# Mutating a minibinder against acyl carrier protein

The target is a bacterial acyl carrier protein.

Target sequence: MDNIREEIRQYILSQFLPGERSANLQDDTPLLTSGIVDSLGMLRMIGFIEQRFVIEVDAHDATVDNFERIQDIAVFIESKRATRK

Starting binder sequence: MSEEEEIREDLELAKKLLERWLRESEDGRDIRLEFLKYVIKQLREFPEFDNEELSEEIEEFIEMVEEALR

Predicted complex (target, then binder):
């Protein structure tokens, strides 16, 4: 079973919070409104997600609500994977 | 990798996503392109770069997004 939340957490820690303890980045920690991930960083994260999980982020999916928290991103990824053939 | 190269790679990714997303939406005024609104706001806040070509690429992308959002 893929550990989507943990993979996303490690990506965020390595790219945006080098040296930060993983315990300080929780699944419900705001990413965009807190400034942890800026808009260009979110584009990088979308590229990572599409490549790593083999999904496409559609225009209707690219919202702050879907990408604000690790838990939101994980739910979105699972939803996209469930509809893929 | 330099800051300029990171931004150039980000722009290439952003252009690819914009082109794909515009193909998915026949109306370029789909408000669900929220991330691109934040991207162009951030690009406008960057200090000017010595690299004239990069500056032109940034302006071109901003115009593409603004047209898509009208």
């Amino acid at each position: 079973m893929d550990n989507i939340r943990e993979e996303i957490r490690q990506y965020i820690l390595s790219q945006f919070l080098p040296g930060e303890r993983s315990a300080n980045l929780q699944d419900d920690t705001p990413l965009l409104t807190s400034g942890i991930v800026d808009s260009l960083g979110m584009l990088r994260m979308i590229g990572f997600i599409e490549q790593r999980f083999v999904i496409e982020v559609d225009a209707h999916d690219a919202t702050v609500d879907n990408f604000e928290r690790i838990q939101d991103i994980a739910v979105f990824i699972e939803s996209k994977r469930a509809t893929r053939k | 990798m330099s800051e300029e190269e990171e931004i150039r790679e980000d722009l290439e990714l952003a252009k690819k996503l914009l082109e794909r997303w515009l193909r998915e939406s026949e109306d370029g005024r789909d408000i669900r392109l929220e991330f691109l609104k934040y991207v162009i706001k951030q690009l406008r806040e960057f200090p000017e770069f010595d690299n004239e070509e990069l500056s032109e690429e940034i302006e071109e992308f901003i115009e593409m997004v603004e047209e898509a959002l009208r």

All structures and binding outcomes here are predicted from computer models of the interface, not measured.

## Round 1: R20I

How does R20I change binding to the target?

It sharply erodes predicted binding. R20, in the binder's first helix, forms a salt bridge with target E50, rests against E56 and hydrogen-bonds to the backbone of V57. Isoleucine can make neither polar bond, which may be why the mutant cannot be placed reliably. The starting design remains the template, the best design so far and the base for further mutations.

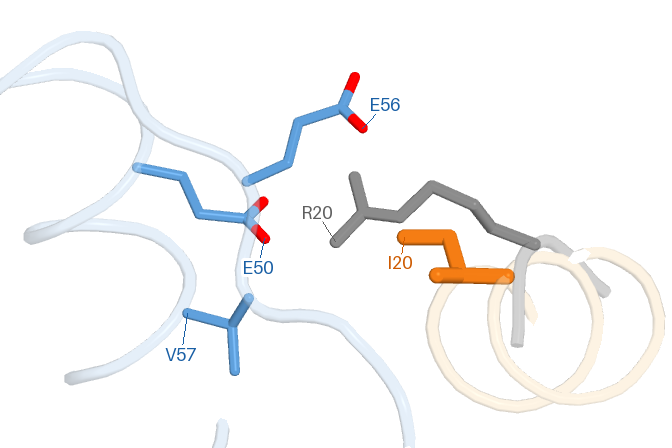
R20I overlaid on the earlier pose, with the old side chain in gray, the new one in orange, and target E50, E56 and V57 in blue. Only one of the repeated predictions is pictured each time, with dashes for its possible hydrogen bonds; the text follows the consensus of the predictions, so the two can differ.

## Round 2: L17W and D30L

Should I expect L17W with D30L to leave binding intact, or change it?

Expect a change for the worse. Binder L17, in the first helix, touches target L43, while loop residue D30 only grazes target H60. Tryptophan may be too bulky here, but the mutant's position is uncertain and neither mutation is tested alone. Both are dropped.

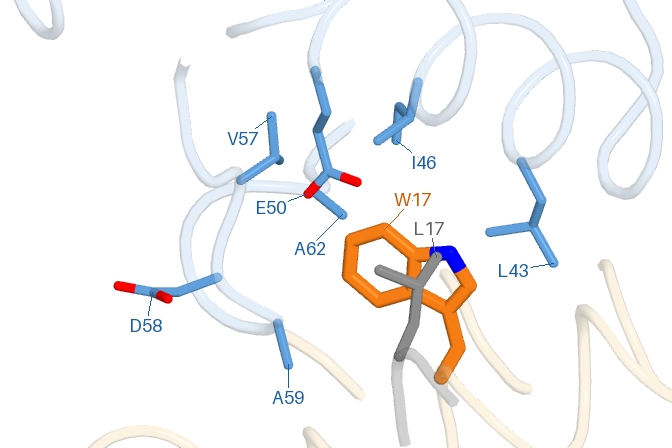
L17W beside target L43, I46, E50, V57, D58, A59 and A62.

## Round 3: L43S

Suppose someone swaps in L43S. Is that an upgrade?

No, it is a predicted downgrade and is not kept. The binder's L43, in its second helix, hardly reaches target L40, so direct contact explains little. Serine might weaken the binder's own hydrophobic packing, though there is no dependable model of the complex to check.

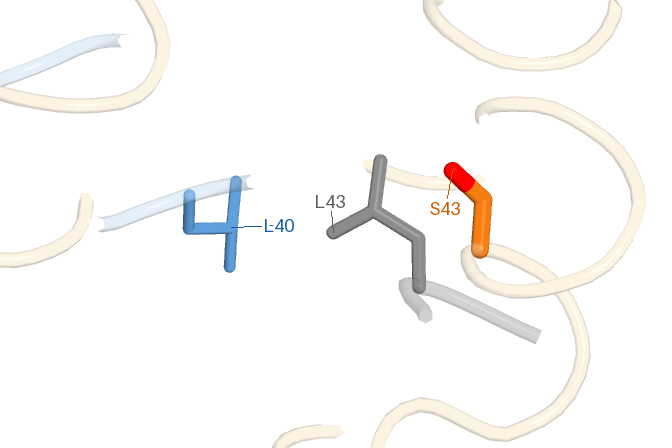
Binder L43S overlaid on the earlier pose, near target L40.

## Round 4: D10Q and R20K

Would D10Q with R20K compromise the binder's hold?

Yes, the predicted hold is far weaker, and the template stands. Binder D10, in the first helix, touches target L40 and forms a salt bridge with R44, which neutral glutamine cannot. Lysine keeps the charge of binder R20 but lacks its branched hydrogen-bonding tip. Either loss could matter, and no clear binding arrangement emerges.

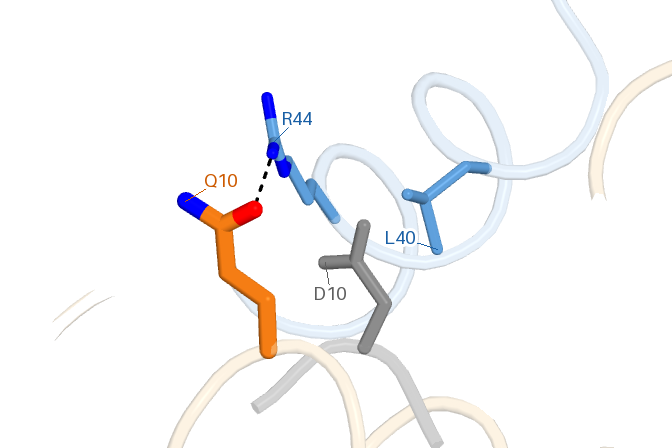
D10Q with target L40 and R44.

## Round 5: R32S and Q42E

What do R32S and Q42E do to binding?

They boost predicted binding, and both enter the template. In a binder loop, R32 only brushes target A59, A62 and T63, whereas S32 hydrogen-bonds to the backbones of A59 and A62. In the second helix, E42 retains glutamine's hydrogen bonds to target S39 and the backbones of S39 and L40, although it puts a negative charge near target D38.

A carboxylate generally suits the exposed backbone NH groups at the start of a helix, which may offset that repulsion. Neither mutation can take sole credit.

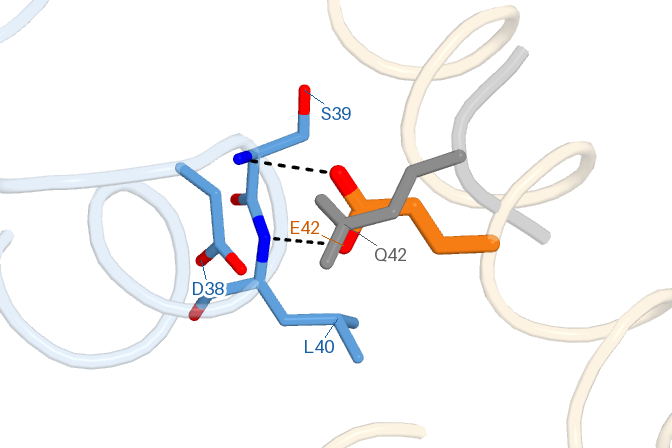
Q42E with target D38, S39 and L40.

## Round 6: R20H

Is R20H likely to leave binding intact?

No, predicted binding changes greatly for the worse, so R20 stays. Histidine is shorter than arginine and mostly uncharged, so it probably cannot engage both target E50 and the V57 backbone. The mutant has no trustworthy placement on the target.

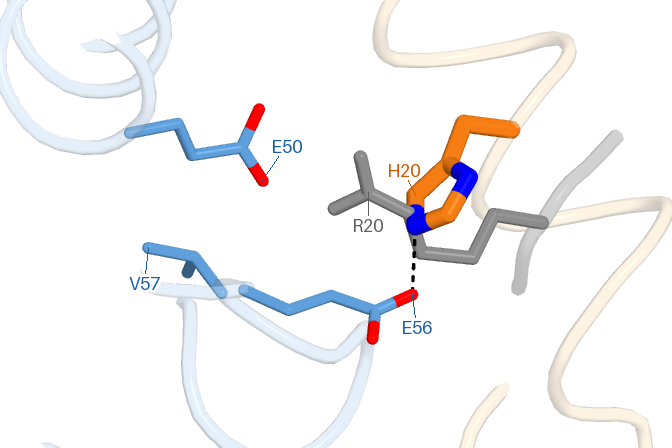
R20H with target E50, E56 and V57.

## Round 7: A14Y

Would swapping in A14Y be an upgrade?

No, it models as a downgrade, and alanine is retained. Binder A14, in the first helix, sits against target L43, and tyrosine reaches L40 and R44 as well. Some neighbors gain contacts, but binder E6 loses its salt bridge to target R44, and binder D10 and L13 lose target L40 and L43, respectively. The large ring may disturb the surrounding fit.

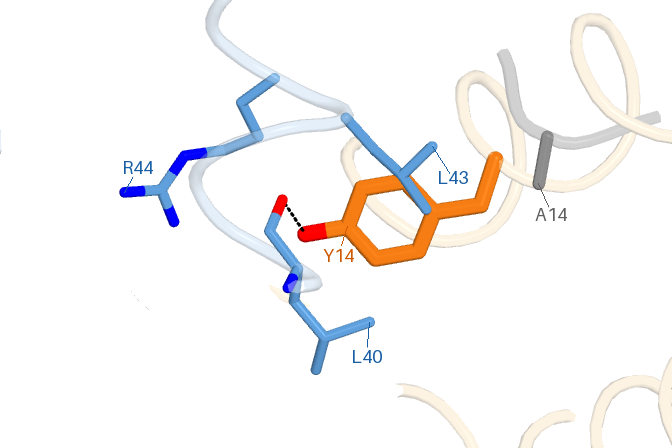
A14Y with target L40, L43 and R44.

## Round 8: V39F and E42K

Would V39F with E42K loosen the binder's grip?

Yes, the grip is predicted to loosen, and the pair is discarded. In the binder's second helix, V39 touches target S39, while F39 meets target L40 and L43 instead. K42 merely skims target S39, giving up glutamate's hydrogen bonds. A positive charge might look attractive near target D38, but no salt bridge appears. The lost bonds are a plausible cause, though F39 may contribute.

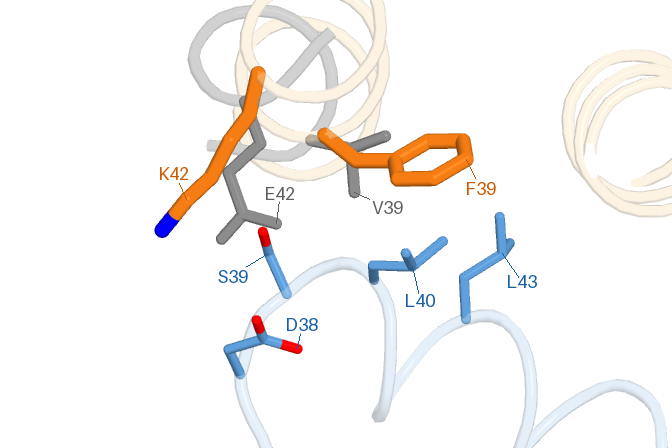
E42K and V39F with target D38, S39, L40 and L43.

## Round 9: L17V

How does L17V affect binding?

It greatly boosts predicted binding and joins the template. Both leucine and valine touch target I46, but the binder shifts on the target. Binder D10 gains a hydrogen bond to target Y11, and binder L11 settles against target L40 and R44. Other contacts go, including the salt bridge from binder E6 to target R44. The smaller side chain seems to let the first helix seat better.

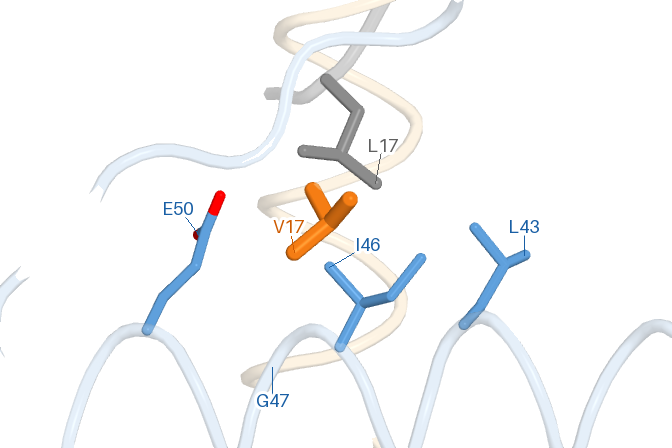
L17V with target L43, I46, G47 and E50.

## Round 10: D10S and E34R

Should I expect binding to change with D10S and E34R?

Yes, expect it to worsen, so the template is unchanged. Binder S10 hydrogen-bonds to target R44 but loses aspartate's salt bridge there and its bond to target Y11. Binder position 34, in the second helix, has no lasting target contact as either glutamate or arginine. The contacts do not establish which mutation is responsible.

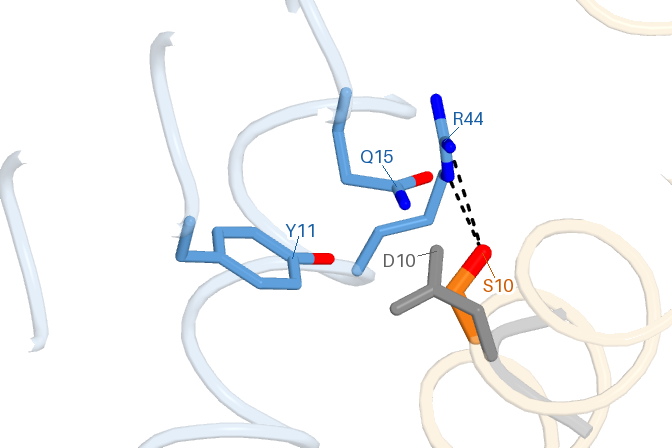
D10S with target Y11, Q15 and R44.

## Round 11: L18H and L43W

Suppose L18H and L43W go in together. Is that an upgrade?

No, the prediction is a downgrade, and both leucines stay. Binder L18, in the first helix, leans on target L43, a contact histidine does not maintain. Binder L43 now rests on target L40, which tryptophan scarcely reaches despite its size. Binder L11 also loses target L40 and R44. The leucines appear to fit this hydrophobic surface better.

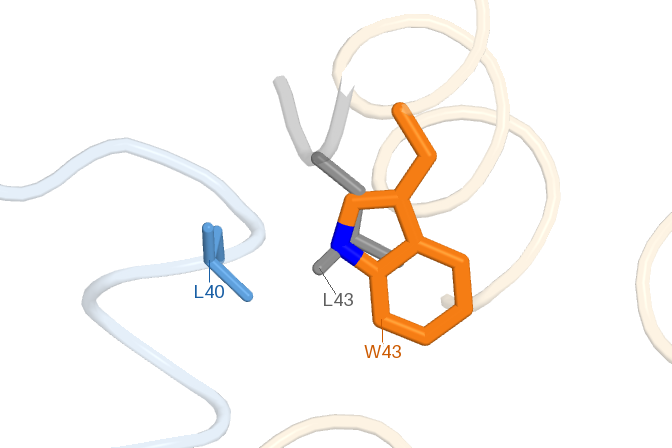
Binder L43W beside target L40.

## Round 12: L11Q and Y38L

Would L11Q with Y38L compromise the hold on the target?

Yes, severely in the prediction, and neither is kept. Binder L11 lies against target L40 and R44, whereas glutamine finds no stable partner. Binder position 38, in the second helix, only grazes target S39 either way. Binder E42 and F46 also lose their packing against target L40. Uncovering that leucine is a likely cost, though the mutations are not tested separately.

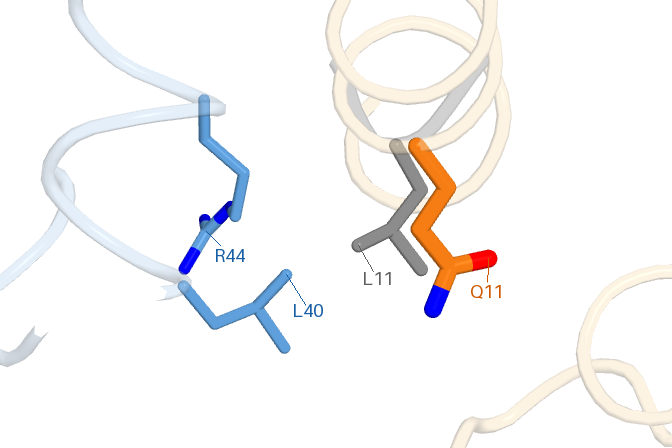
L11Q with target L40 and R44.

## Round 13: R20H

What does R20H do to binding now that the template carries V17?

It again erodes predicted binding badly and is rejected. Binder R20 now forms salt bridges with both target E50 and E56, alongside its bond to the V57 backbone. Histidine yields no convincing bound arrangement, suggesting that the shifted binder still needs arginine's reach and charge.

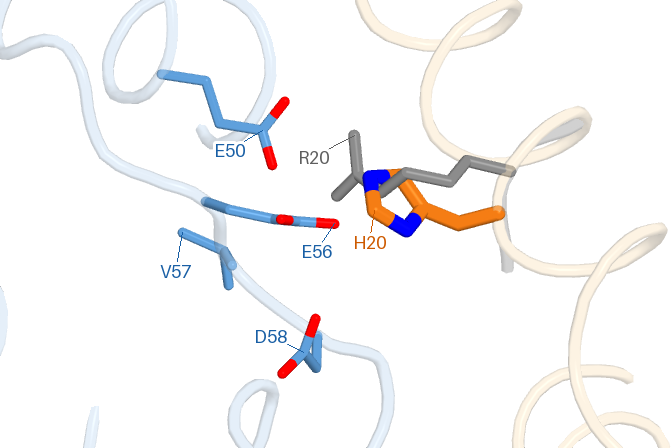
R20H overlaid on the earlier pose, with target E50, E56, V57 and D58.

## Round 14: R29Y and E42L

Will R29Y with E42L leave binding intact, or change it?

The pair is predicted to make it far worse, so the template holds. Binder loop residue R29 has no persistent target contact, while E42 hydrogen-bonds to the backbones of target S39 and L40. Leucine removes the repulsion with target D38 but cannot make those bonds. That is the likelier problem, although the mutant's placement is unresolved and R29Y may share the blame.

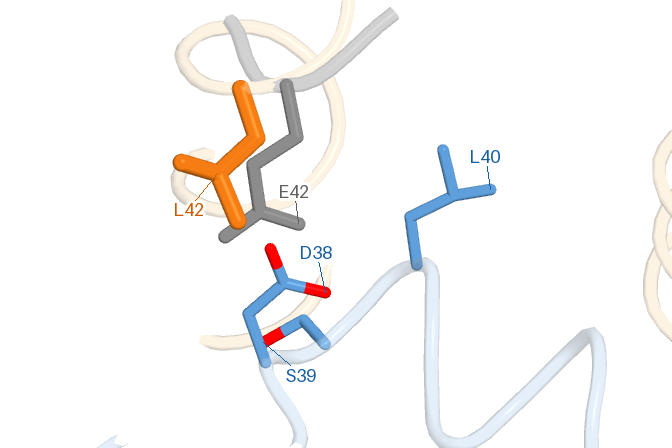
E42L with target D38, S39 and L40.

## Round 15: D10S and E19K

Would D10S with E19K be an upgrade?

No, the prediction is more of a wash, and the template stays. Binder S10 gives up the salt bridge but hydrogen-bonds to target Y11 and R44. Binder position 19, in the first helix, makes no regular target contact before or after. A small polar residue may therefore be enough at position 10.

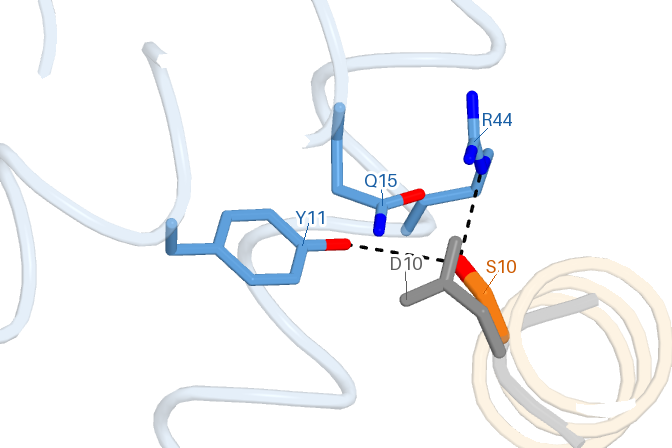
D10S near target Y11, Q15 and R44.

## Round 16: V17L and L43A

Would V17L with L43A weaken the binder's hold?

Yes, a much weaker hold is predicted, and both are set aside. Binder V17 touches target I46, and restoring leucine reverses the favorable mutation of round 9. Alanine at binder position 43 shortens a side chain that meets target L40. Both could hurt, but the modelled complex is too uncertain to show how.

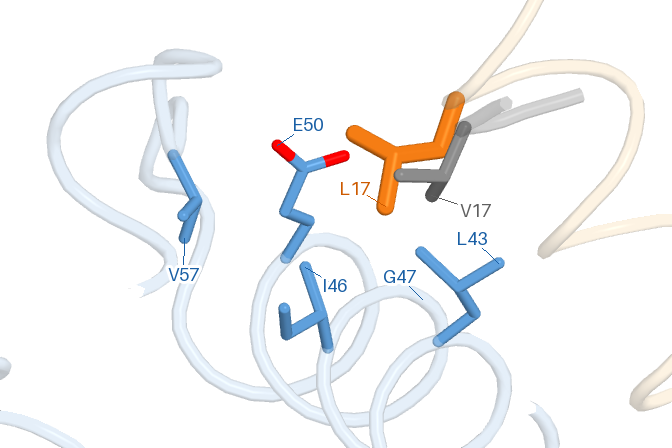
V17L with target L43, I46, G47, E50 and V57.

## Round 17: A14V and E42S

How do A14V and E42S change binding?

They erode predicted binding steeply and are not adopted. Binder V14 adds target L40 to alanine's contacts with L43 and R44. Binder S42 still touches target L40 but loses the backbone hydrogen bonds, probably because it is too short. Binder L11 also parts from target L40 and R44. Crowding at position 14 and lost bonds at 42 may both contribute.

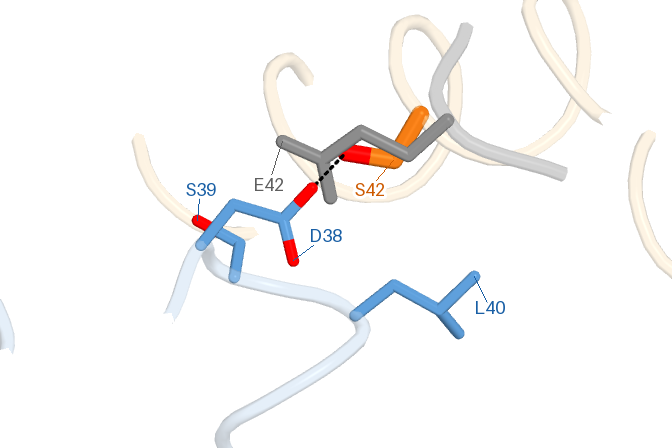
E42S with target D38, S39 and L40.

## Round 18: I7L and D10S

Should I expect I7L with D10S to leave binding intact, or change it?

Expect a change for the better, and both are carried forward. In the binder's first helix, I7 lightly touches target Q15, while L7 just reaches target R44. Binder S10 trades the salt bridge with R44 for a hydrogen bond and loses target Y11.

These contacts do not explain the gain. D10S appears in pairs predicted to be worse, unchanged and better, so its partner seems to matter, but I7L is never tested alone.

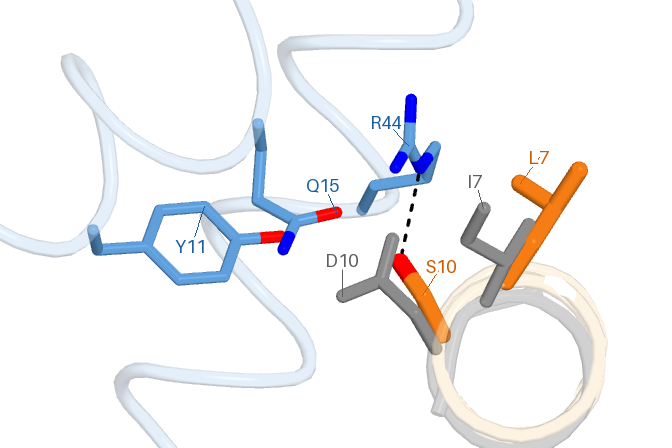
D10S and I7L with target Y11, Q15 and R44.

## The resulting design

Which design comes out best?

The round 18 design, carrying I7L, D10S, L17V, R32S and Q42E, is predicted to bind far better than the starting binder, and its interface is modelled with confidence.

Final binder sequence: MSEEEELRESLELAKKVLERWLRESEDGRDISLEFLKYVIKELREFPEFDNEELSEEIEEFIEMVEEALR

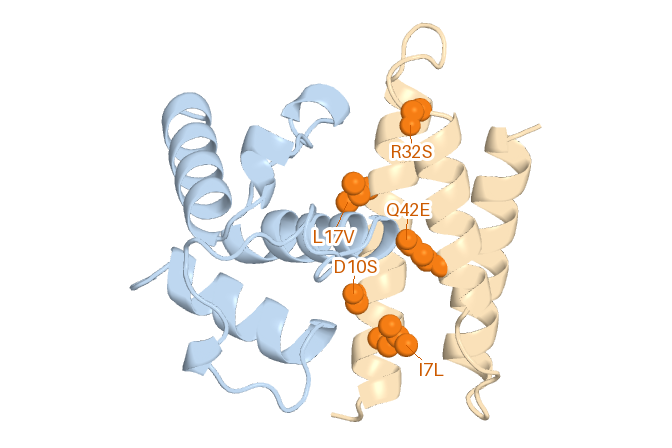
The final complex, with the target in pale blue, the binder in pale orange and side chains that differ from the start as orange spheres.

## What does this target want from a binder?

The predictions favor a closely fitted hydrophobic face over target L40, L43 and I46. Binder L11, L43, F46 and F61 cover target L40. Binder A14, L18, W21, F35 and V39 surround target L43, while V17 and W21 meet target I46. Modest size is favored in the middle of the first helix, with alanine at 14 and valine at 17.

They also favor polar anchors around that face. Arginine at binder position 20 pairs with target E50 and E56 and, like W21, bonds to the target's V57 backbone. Binder position 42 suits a long hydrogen-bond acceptor such as glutamate, which reaches the backbones of target S39 and L40 despite nearby D38. At binder position 10, either aspartate or serine can engage target R44.

The predictions argue against replacing binder R20, enlarging positions 14 or 17, or putting serine at binder position 43. On the less direct evidence of paired mutations, they also disfavor polar residues at 11 and 18, and lysine, leucine or serine at 42.